# Design review: an antibody Fv against endoribonuclease YbeY

Target, endoribonuclease YbeY from Actinomycetota: MEILISDRQNNLKIDALSLKELAEFTLVFEEVDNLAELSMVFVDEEEIERLNSQYRGAEEPTDVLSFPLFDKVPQEKTEHLLMLGDVVICPSVARRNALEMRRSLEKELNMLLVHGILHLLGYDHIEPKDEILMKMRQKEILKKFAQSRSDNK

Starting Fv: VH: EVQLVESGGGLVQPGGSLRLSCAASGFTNKVQYMHWVRQAPGQGLEWVAYITGKKGDTSYADSVKGRFTISADTSKNTAYLQMNSLRAEDTAVYYCARIGYTEYGGRFFFTSPYWGQGTLVTVSS VL: DIQMTQSPSSLSASVGDRVTITCRASQSMFMTLAWYQQKPGKAPKLLIYSALNLESGVPSRFSGSRSGTDFTLTISSLQPEDFATYYCQQYNIFTFIFTFGQGTKVEIK

Predicted starting complex, target first:
């Protein structure tokens, strides 16, 4: 299991170790093979606005973008690493949203990362039923992760 | 029905100019900008330029920088390639291609780029 | 300017053979790769997108694989209509640039 990290911004300090642990927890919770690989990328507002304009046609920054390599992750085991894709997060936008929602930045980044990983694994929100399922799974993962860290104190 | 139609190719002398057009129809996503790709006789595919995003971000291959200009008219859903100071090595079939990424259920997939049929540019004295 | 190394540049094979074409990318992050087939006088045709996904209407004898920076197109049982030139194409999600491999000409014996 390989979690690749690229920090392309210097506005905020990122606790990369904690986010890597959350990514690994999420993949284990979702029963993904140990030979899985993904990347998480942190970008500034200008860069994520460029990406959002290119891929979504929006002119404003966004907080997270997900670029899966599969529509559905293959279930057959392989002997080589399976690249799932990239999750791109803007910490500056996440901070603004966290303040608006009365959450810590840490909680907001955790929510965005789990959301992005679930997208890499094939979750979507095309239909309202699918959106509800994805949000429920996201909340469950975050709750279980927080419990696991508290138990290890 | 999704279509890309190139036009404006032809015979031109070295040092001359041509303007290629790529008219797009049938696309439903918000991204309306294009890539140009060329293929010289008997050779491989070479990316030339893109224009994308509402701000009109552009990029060019080193072989054409300073000579070619890509632009778009979003009201006409059309991209253009202005080719100046043409050289014999610019002789090629020029294809336009639309970026294959789309948002689907909150995810961004690289999907089929759409390709035009191509337009021939011949640079010959 | 990201390099793609495509190999071999050409090959000859018989109908029914397994054919393997390889592209090596300079990096593994922020990129995806597509495989195209091109026949003389035609625009390129997409076979495989995002390294592994078969395009709709493409025969199941075509498949893609990825191991780090090594990408492979496989034709499990070569058919007469598979005579063509094959290209890999790298796409960088941050720069929006397409970079093509040099091509592999597949000739049927």
């Amino acid at each position: 299991m390989e979690i690749l990290i690229s920090d392309r911004q210097n506005n905020l300090k990122i606790d990369a170790l904690s986010l890597k642990e959350l990514a690994e927890f999420t993949l284990v919770f979702e029963e993904v093979d140990n030979l899985a690989e993904l990347s998480m990328v942190f970008v500034d507002e200008e860069e994520i606005e460029r990406l959002n304009s290119q891929y979504r046609g929006a002119e404003e920054p966004t907080d997270v973008l997900s670029f899966p390599l599969f529509d559905k992750v293959p279930q057959e085991k392989t002997e080589h690493l399976l690249m799932l894709g990239d999750v791109v997060i803007c910490p500056s936008v996440a901070r603004r949203n966290a303040l608006e929602m009365r959450r810590s930045l840490e909680k907001e980044l955790n929510m965005l990362l789990v959301h992005g990983i679930l997208h890499l694994l094939g979750y979507d929100h095309i239909e309202p039923k699918d959106e509800i399922l994805m949000k429920m799974r996201q909340k469950e993962i975050l709750k279980k992760f927080a419990q696991s860290r508290s138990d290890n104190k | 029905e999704v279509q890309l139609v190139e036009s404006g190719g032809g015979l031109v002398q070295p040092g001359g100019s041509l303007r290629l057009s790529c008219a797009a129809s049938g696309f439903t996503n918000k991204v309306q900008y294009m890539h140009w790709v060329r293929q010289a006789p008997g050779q491989g595919l070479e990316w030339v330029a893109y224009i994308t995003g509402k701000k009109g971000d552009t990029s060019y291959a080193d072989s054409v920088k300073g000579r070619f200009t890509i632009s778009a008219d979003t009201s006409k859903n059309t991209a253009y390639l202005q080719m100046n100071s043409l050289r014999a090595e610019d002789t090629a079939v020029y294809y336009c291609a639309r970026i294959g990424y789309t948002e689907y259920g909150g995810r961004f997939f690289f999907t089929s780029p759409y390709w035009g049929q191509g337009t021939l540019v011949t640079v010959s004295s | 300017d990201i390099q793609m190394t495509q190999s071999p540049s050409s090959l000859s094979a018989s109908v029914g053979d397994r054919v393997t074409i390889t592209c090596r990318a300079s990096q593994s992050m922020f990129m995806t790769l597509a495989w195209y087939q091109q026949k003389p006088g035609k625009a390129p045709k997409l076979l495989i997108y995002s390294a592994l996904n078969l395009e709709s209407g493409v025969p199941s004898r075509f498949s893609g694989s990825r191991s780090g920076t090594d990408f492979t197109l496989t034709i499990s049982s070569l058919q007469p209509e598979d005579f063509a030139t094959y290209y890999c194409q790298q796409y960088n999600i941050f720069t929006f640039i397409f970079t093509f491999g040099q091509g592999t000409k597949v000739e049927i014996k």

The starting Fv covers a helical patch of YbeY (R50, L51, Q54, Y55, R56), a largely hydrophobic group of strand residues (V41, V43, L65 to P68, V88), the loop at L69 to D71, and the region from H119 to I126. CDR-H3 and CDR-L3 supply much of the contact.

Numbering is sequential along each chain. Binder residues are marked heavy-chain or light-chain, and the template is the best design so far. All structures and effects on binding are computed estimates, and none has been measured.

## 1. Heavy-chain Y33→N

With heavy-chain Y33→N in place, the Fv is predicted to bind better. The tyrosine, in CDR-H1, has no stable contact with YbeY, and the asparagine only grazes target Q54.

Elsewhere, light-chain N53 gains a hydrogen bond to the backbone of target D71, while light-chain F30 and R66 lose contacts. These mixed changes do not clearly explain the gain. The mutation enters the template.

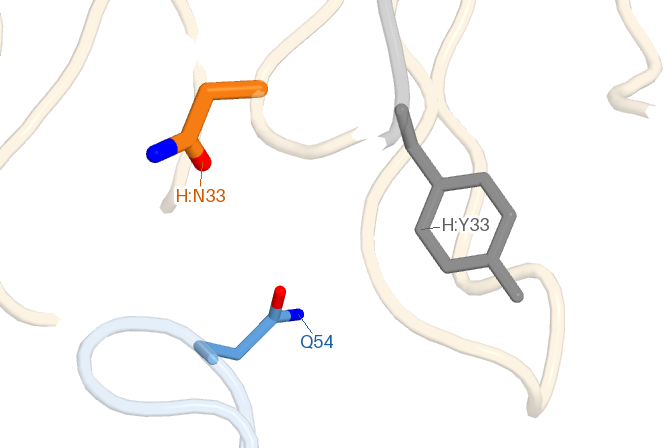
Heavy-chain Y33→N near target Q54, with the old binder laid onto the new pose, the old side chain gray, the new one orange and the target residue blue. In every panel, a dashed line is a polar contact in that particular model; the text counts only contacts that most of the models share.

## 2. Heavy-chain Y101→R

Heavy-chain Y101→R sends predicted binding sharply downward. In the template, this CDR-H3 tyrosine rests against target Y55 and F67. Arginine keeps only the Y55 contact, and nearby heavy-chain E103 stops packing against target R56.

A new salt bridge from heavy-chain K55 to target E49 does not compensate. The aromatic patch probably suits a neutral ring better than a flexible, charged side chain. The template is unchanged.

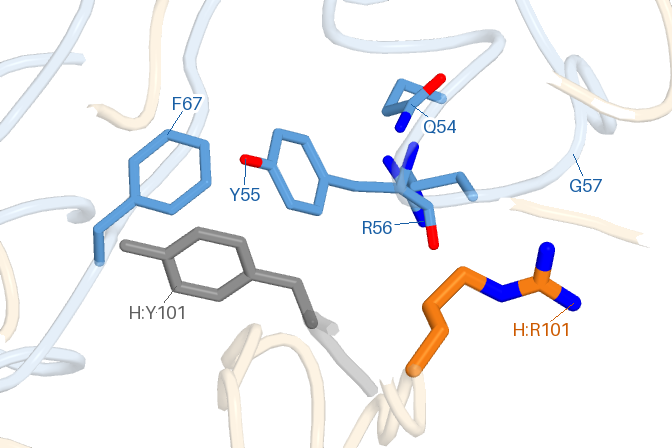
Heavy-chain Y101→R with target Q54, Y55, R56, G57 and F67.

## 3. Light-chain F96→Y

This round examines light-chain F96→Y, and modelled binding is greatly diminished. The CDR-L3 phenylalanine lies along the target helix, against R50, L51, Q54 and Y55. Tyrosine keeps the polar partners but loses target L51 and Y55.

The added hydroxyl may be hard to accommodate there, shifting the ring away from the hydrophobic part of the helix. The template keeps phenylalanine.

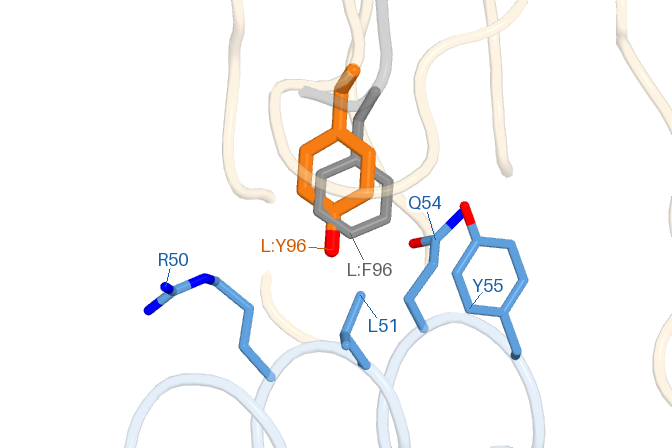
Light-chain F96→Y with target R50, L51, Q54 and Y55.

## 4. Heavy-chain E103→R

Heavy-chain E103→R is computed to be affinity-reducing. The CDR-H3 glutamate both packs against target R56 and forms a salt bridge with it. Arginine preserves the packing but puts like charges close together. Losing the attraction is a likely cause of the drop, and the mutation is set aside.

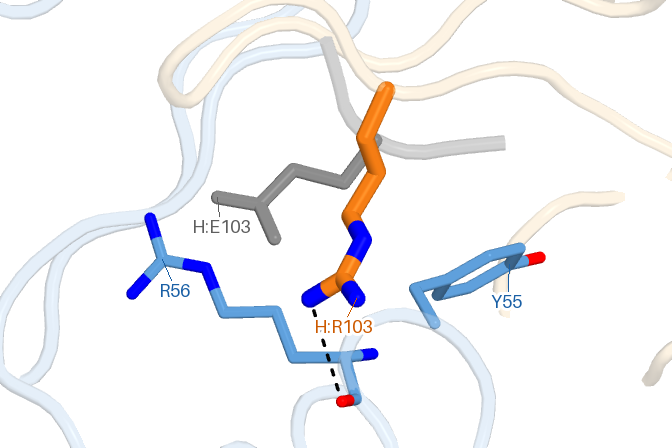
Heavy-chain E103→R with target Y55 and R56.

## 5. Heavy-chain E103→Y

Heavy-chain E103→Y leaves predicted affinity below that of the template. Tyrosine still leans on target R56 but cannot form the salt bridge, which suggests that removing the negative charge is costly even without repulsion.

Other contacts shift too and may contribute. Among them, heavy-chain R107 loses its salt bridge to target D71, and heavy-chain F108 loses its backbone hydrogen bond to target S66. Glutamate stays.

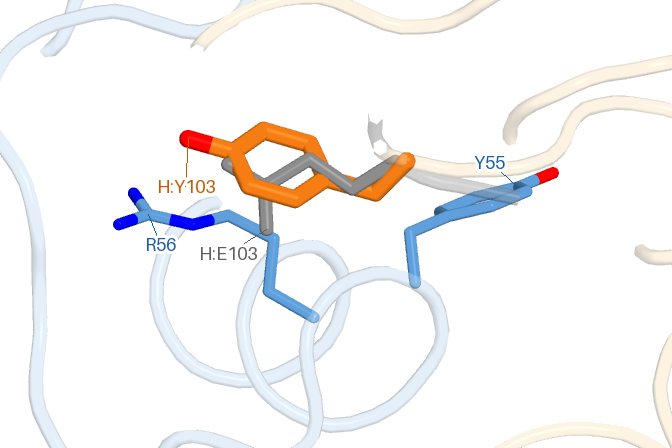
Heavy-chain E103→Y with target Y55 and R56.

## 6. Light-chain F94→D

With light-chain F94→D in place, the Fv is expected to bind far worse. This CDR-L3 phenylalanine sits between the target's strands and helix, touching R8, V41, V43, E47 and L51.

The aspartate variant cannot be placed reliably on YbeY, so its contacts are unknown. A short, charged side chain is presumably a poor match for the valine and leucine surface. The template stands.

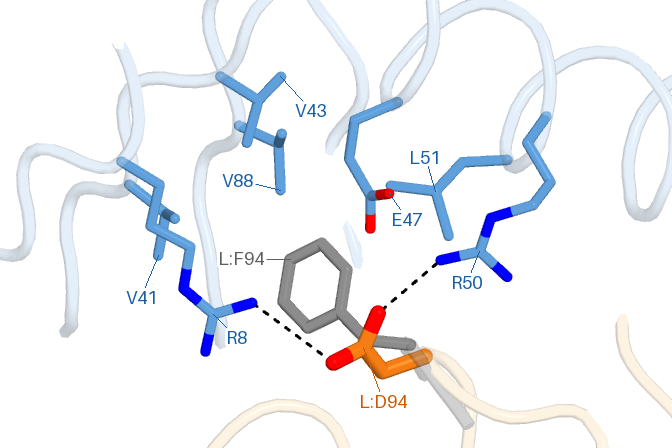
Light-chain F94→D with target R8, V41, V43, E47, R50, L51 and V88.

## 7. Light-chain F94→Y

For light-chain F94→Y, the direction of predicted binding is steeply downward. Tyrosine keeps target R8, V41 and L51, adds V88 and hydrogen-bonds to D86, but loses V43 and E47. The salt bridge from heavy-chain E103 to target R56 also disappears.

Satisfying the hydroxyl may pull the ring out of its preferred position, so a new hydrogen bond need not be a net gain. Phenylalanine is retained.

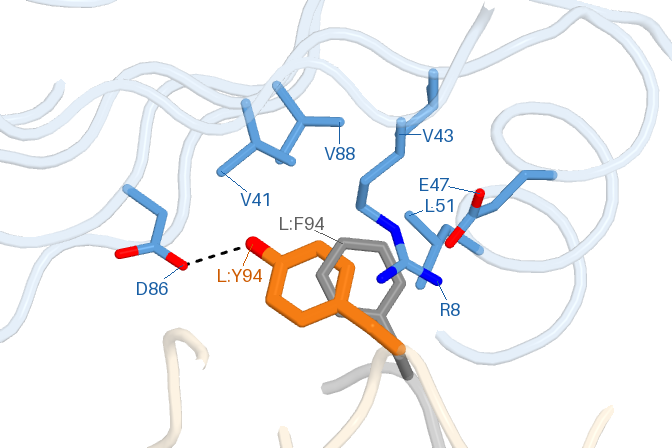
Light-chain F94→Y with target R8, V41, V43, E47, L51, D86 and V88.

## 8. Heavy-chain E103→S

Here the mutation is heavy-chain E103→S, and computed binding is much weakened by it. Serine only brushes target Y55 and R56, giving up both the salt bridge and the packing of glutamate. New hydrogen bonds from heavy-chain N33 and T52 to target Q54 do not make up the difference.

Arginine and tyrosine keep the packing and cost less, so reach probably matters here as well as charge. The template keeps glutamate.

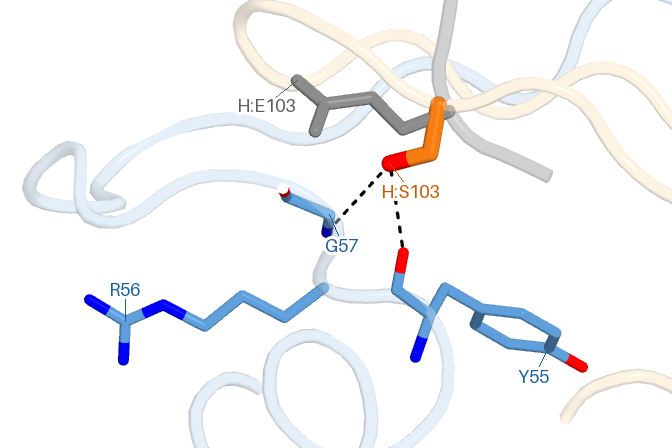
Heavy-chain E103→S with target Y55, R56 and G57.

## 9. Light-chain F94→N

Light-chain F94→N is modelled as strongly affinity-reducing. No dependable pose emerges, so nothing can be said about what replaces the ring's contacts around target V41, V43 and L51.

Because asparagine is neutral, charge alone is unlikely to explain the aspartate result. All three substitutions point to a preference for a large, fully nonpolar side chain, and phenylalanine stays.

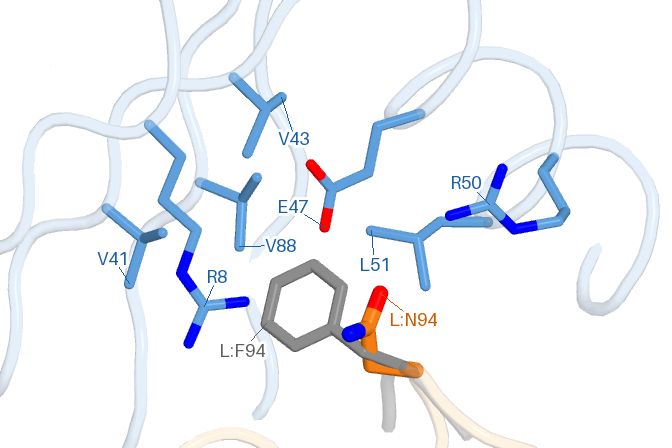
Light-chain F94→N with target R8, V41, V43, E47, R50, L51 and V88.

## 10. Heavy-chain G105→K

After heavy-chain G105→K, predicted affinity is far below the template's. The CDR-H3 glycine skims target H119, D124, H125 and I126. Lysine packs against target I126, while neighbouring heavy-chain Y104 loses its own contact with that residue.

The loop may need glycine's small size or backbone freedom, although one substitution cannot separate these from an effect of charge. The mutation is dropped.

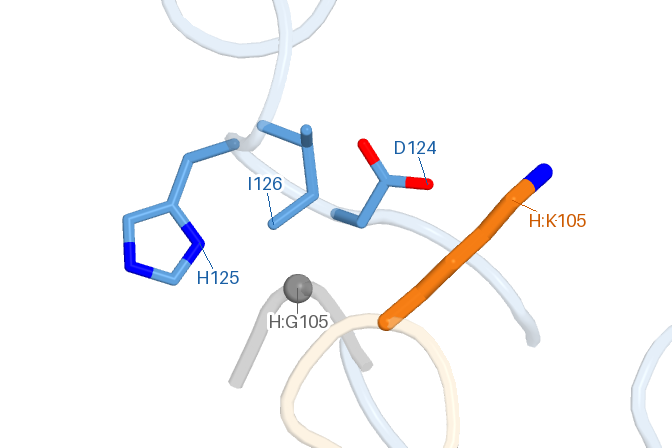
Heavy-chain G105→K with target D124, H125 and I126.

## 11. Heavy-chain D57→Y

With heavy-chain D57→Y in place, the Fv is predicted to bind about as well as before. The CDR-H2 aspartate hydrogen-bonds to target Q54, whereas tyrosine lies against target R50 and S53. Trading a polar contact for packing appears roughly even, and the template keeps aspartate.

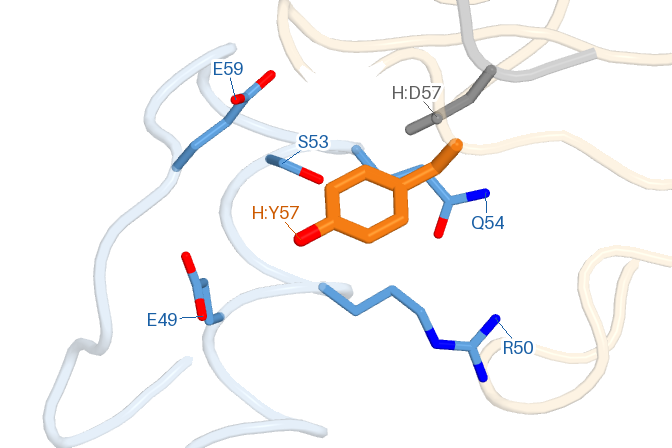
Heavy-chain D57→Y with target E49, R50, S53, Q54 and E59.

## 12. Heavy-chain F110→N

Heavy-chain F110→N moves predicted binding upward. Neither side chain at this CDR-H3 position makes lasting contact with YbeY, so the effect is probably indirect, perhaps through the shape of the loop.

The backbones of heavy-chain G105 and light-chain F30 gain hydrogen bonds to target H125 and D86, respectively, and light-chain M29 meets target S39. Other contacts lapse, including the hydrogen bond from heavy-chain Y50 to target Q54. The mutation joins heavy-chain Y33→N in the template.

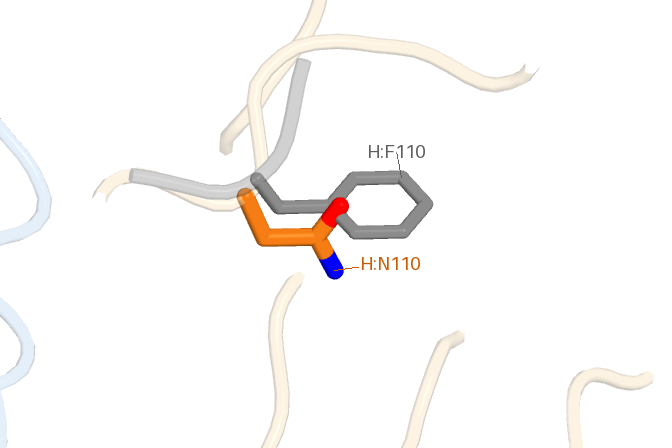
Heavy-chain F110→N, with no target residue near enough to be drawn.

## 13. Heavy-chain F108→I

This round examines heavy-chain F108→I, and modelled binding is enhanced. Like phenylalanine, isoleucine at this CDR-H3 position packs against target Y55, L65 and F67 and makes a main-chain hydrogen bond with the backbone of S66.

It no longer touches target R56, against which heavy-chain E103 now packs again. Heavy-chain Y101 and R107 gain hydrogen bonds to the target backbone at Y55 and F70, though heavy-chain G105 loses its bond to target H125. The smaller hydrophobic side chain may let its neighbours settle closer. The mutation is carried forward.

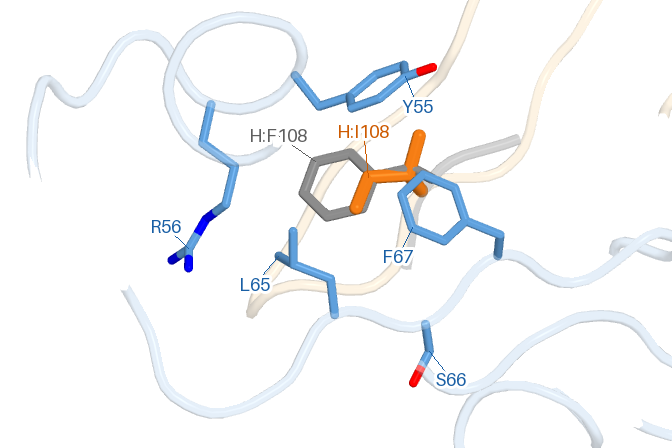
Heavy-chain F108→I with target Y55, R56, L65, S66 and F67.

## 14. Heavy-chain Q32→S

Heavy-chain Q32→S is computed to be roughly affinity-neutral. Neither residue at this CDR-H1 position engages YbeY consistently. Adjacent heavy-chain N33 gains packing against target Q54 without evident benefit, and the template keeps glutamine.

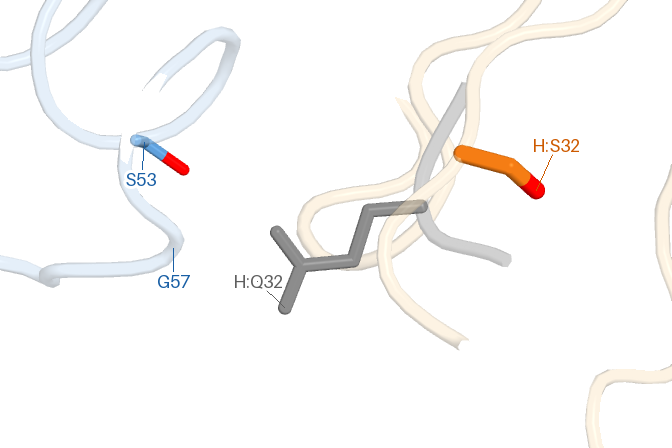
Heavy-chain Q32→S with target S53 and G57.

## 15. Heavy-chain I108→E

Heavy-chain I108→E leaves predicted affinity much diminished relative to the template. Isoleucine sits against target Y55, L65 and F67, whereas the glutamate variant has no trustworthy pose to inspect. This patch accepts both phenylalanine and isoleucine, so the cost of burying a charge is a plausible explanation. Isoleucine stays.

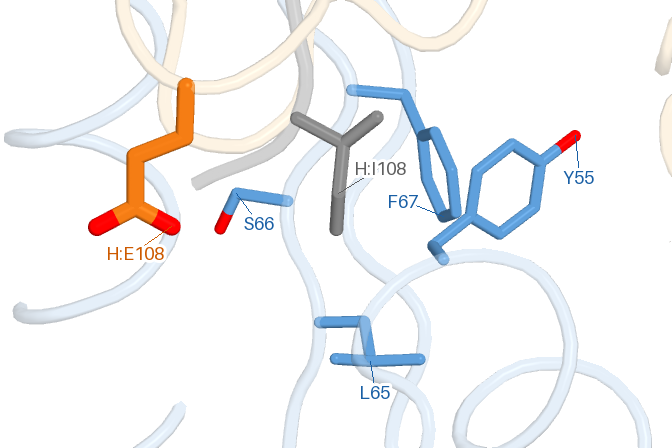
Heavy-chain I108→E, laid onto the earlier design's pose, with target Y55, L65, S66 and F67.

## The final design and what YbeY favors

The best design overall: VH: EVQLVESGGGLVQPGGSLRLSCAASGFTNKVQNMHWVRQAPGQGLEWVAYITGKKGDTSYADSVKGRFTISADTSKNTAYLQMNSLRAEDTAVYYCARIGYTEYGGRIFNTSPYWGQGTLVTVSS VL: DIQMTQSPSSLSASVGDRVTITCRASQSMFMTLAWYQQKPGKAPKLLIYSALNLESGVPSRFSGSRSGTDFTLTISSLQPEDFATYYCQQYNIFTFIFTFGQGTKVEIK

It carries heavy-chain Y33→N, F110→N and F108→I. It is predicted to bind far better than the starting Fv, and its interface is modelled with confidence.

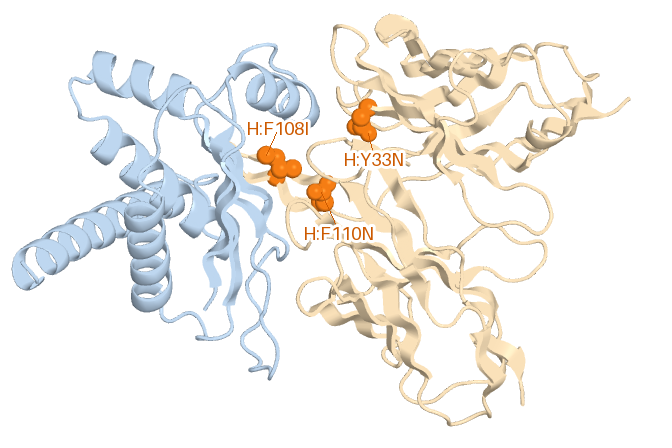
The final complex, with YbeY pale blue, the Fv pale orange and the side chains that differ from the start as orange spheres.

The predictions favor a hydrophobic centre. Light-chain F94 covers target V41, V43, L51 and V88, and light-chain F96 lies against target L51 and Y55. Both positions prefer phenylalanine even to tyrosine. Against target Y55, heavy-chain position 101 prefers tyrosine to arginine, while heavy-chain position 108 does best with isoleucine, which also meets target L65 and F67.

Around that centre, they favor a long acidic side chain at heavy-chain position 103 to pair with target R56, and glycine at heavy-chain position 105 near target H119. Heavy-chain R107 and F109 contact the target stretch from P68 to D71, and light-chain Y91 and I93 engage target Y55, though no round tests them. Heavy-chain positions 33 and 110 prefer asparagine to their original aromatics despite little direct contact, and heavy-chain positions 32 and 57 each tolerate the one change tried.

The changes to avoid, on these predictions, are adding charge or polar groups to the hydrophobic centre, removing the acidic partner of target R56, and putting a long, charged side chain in place of heavy-chain G105.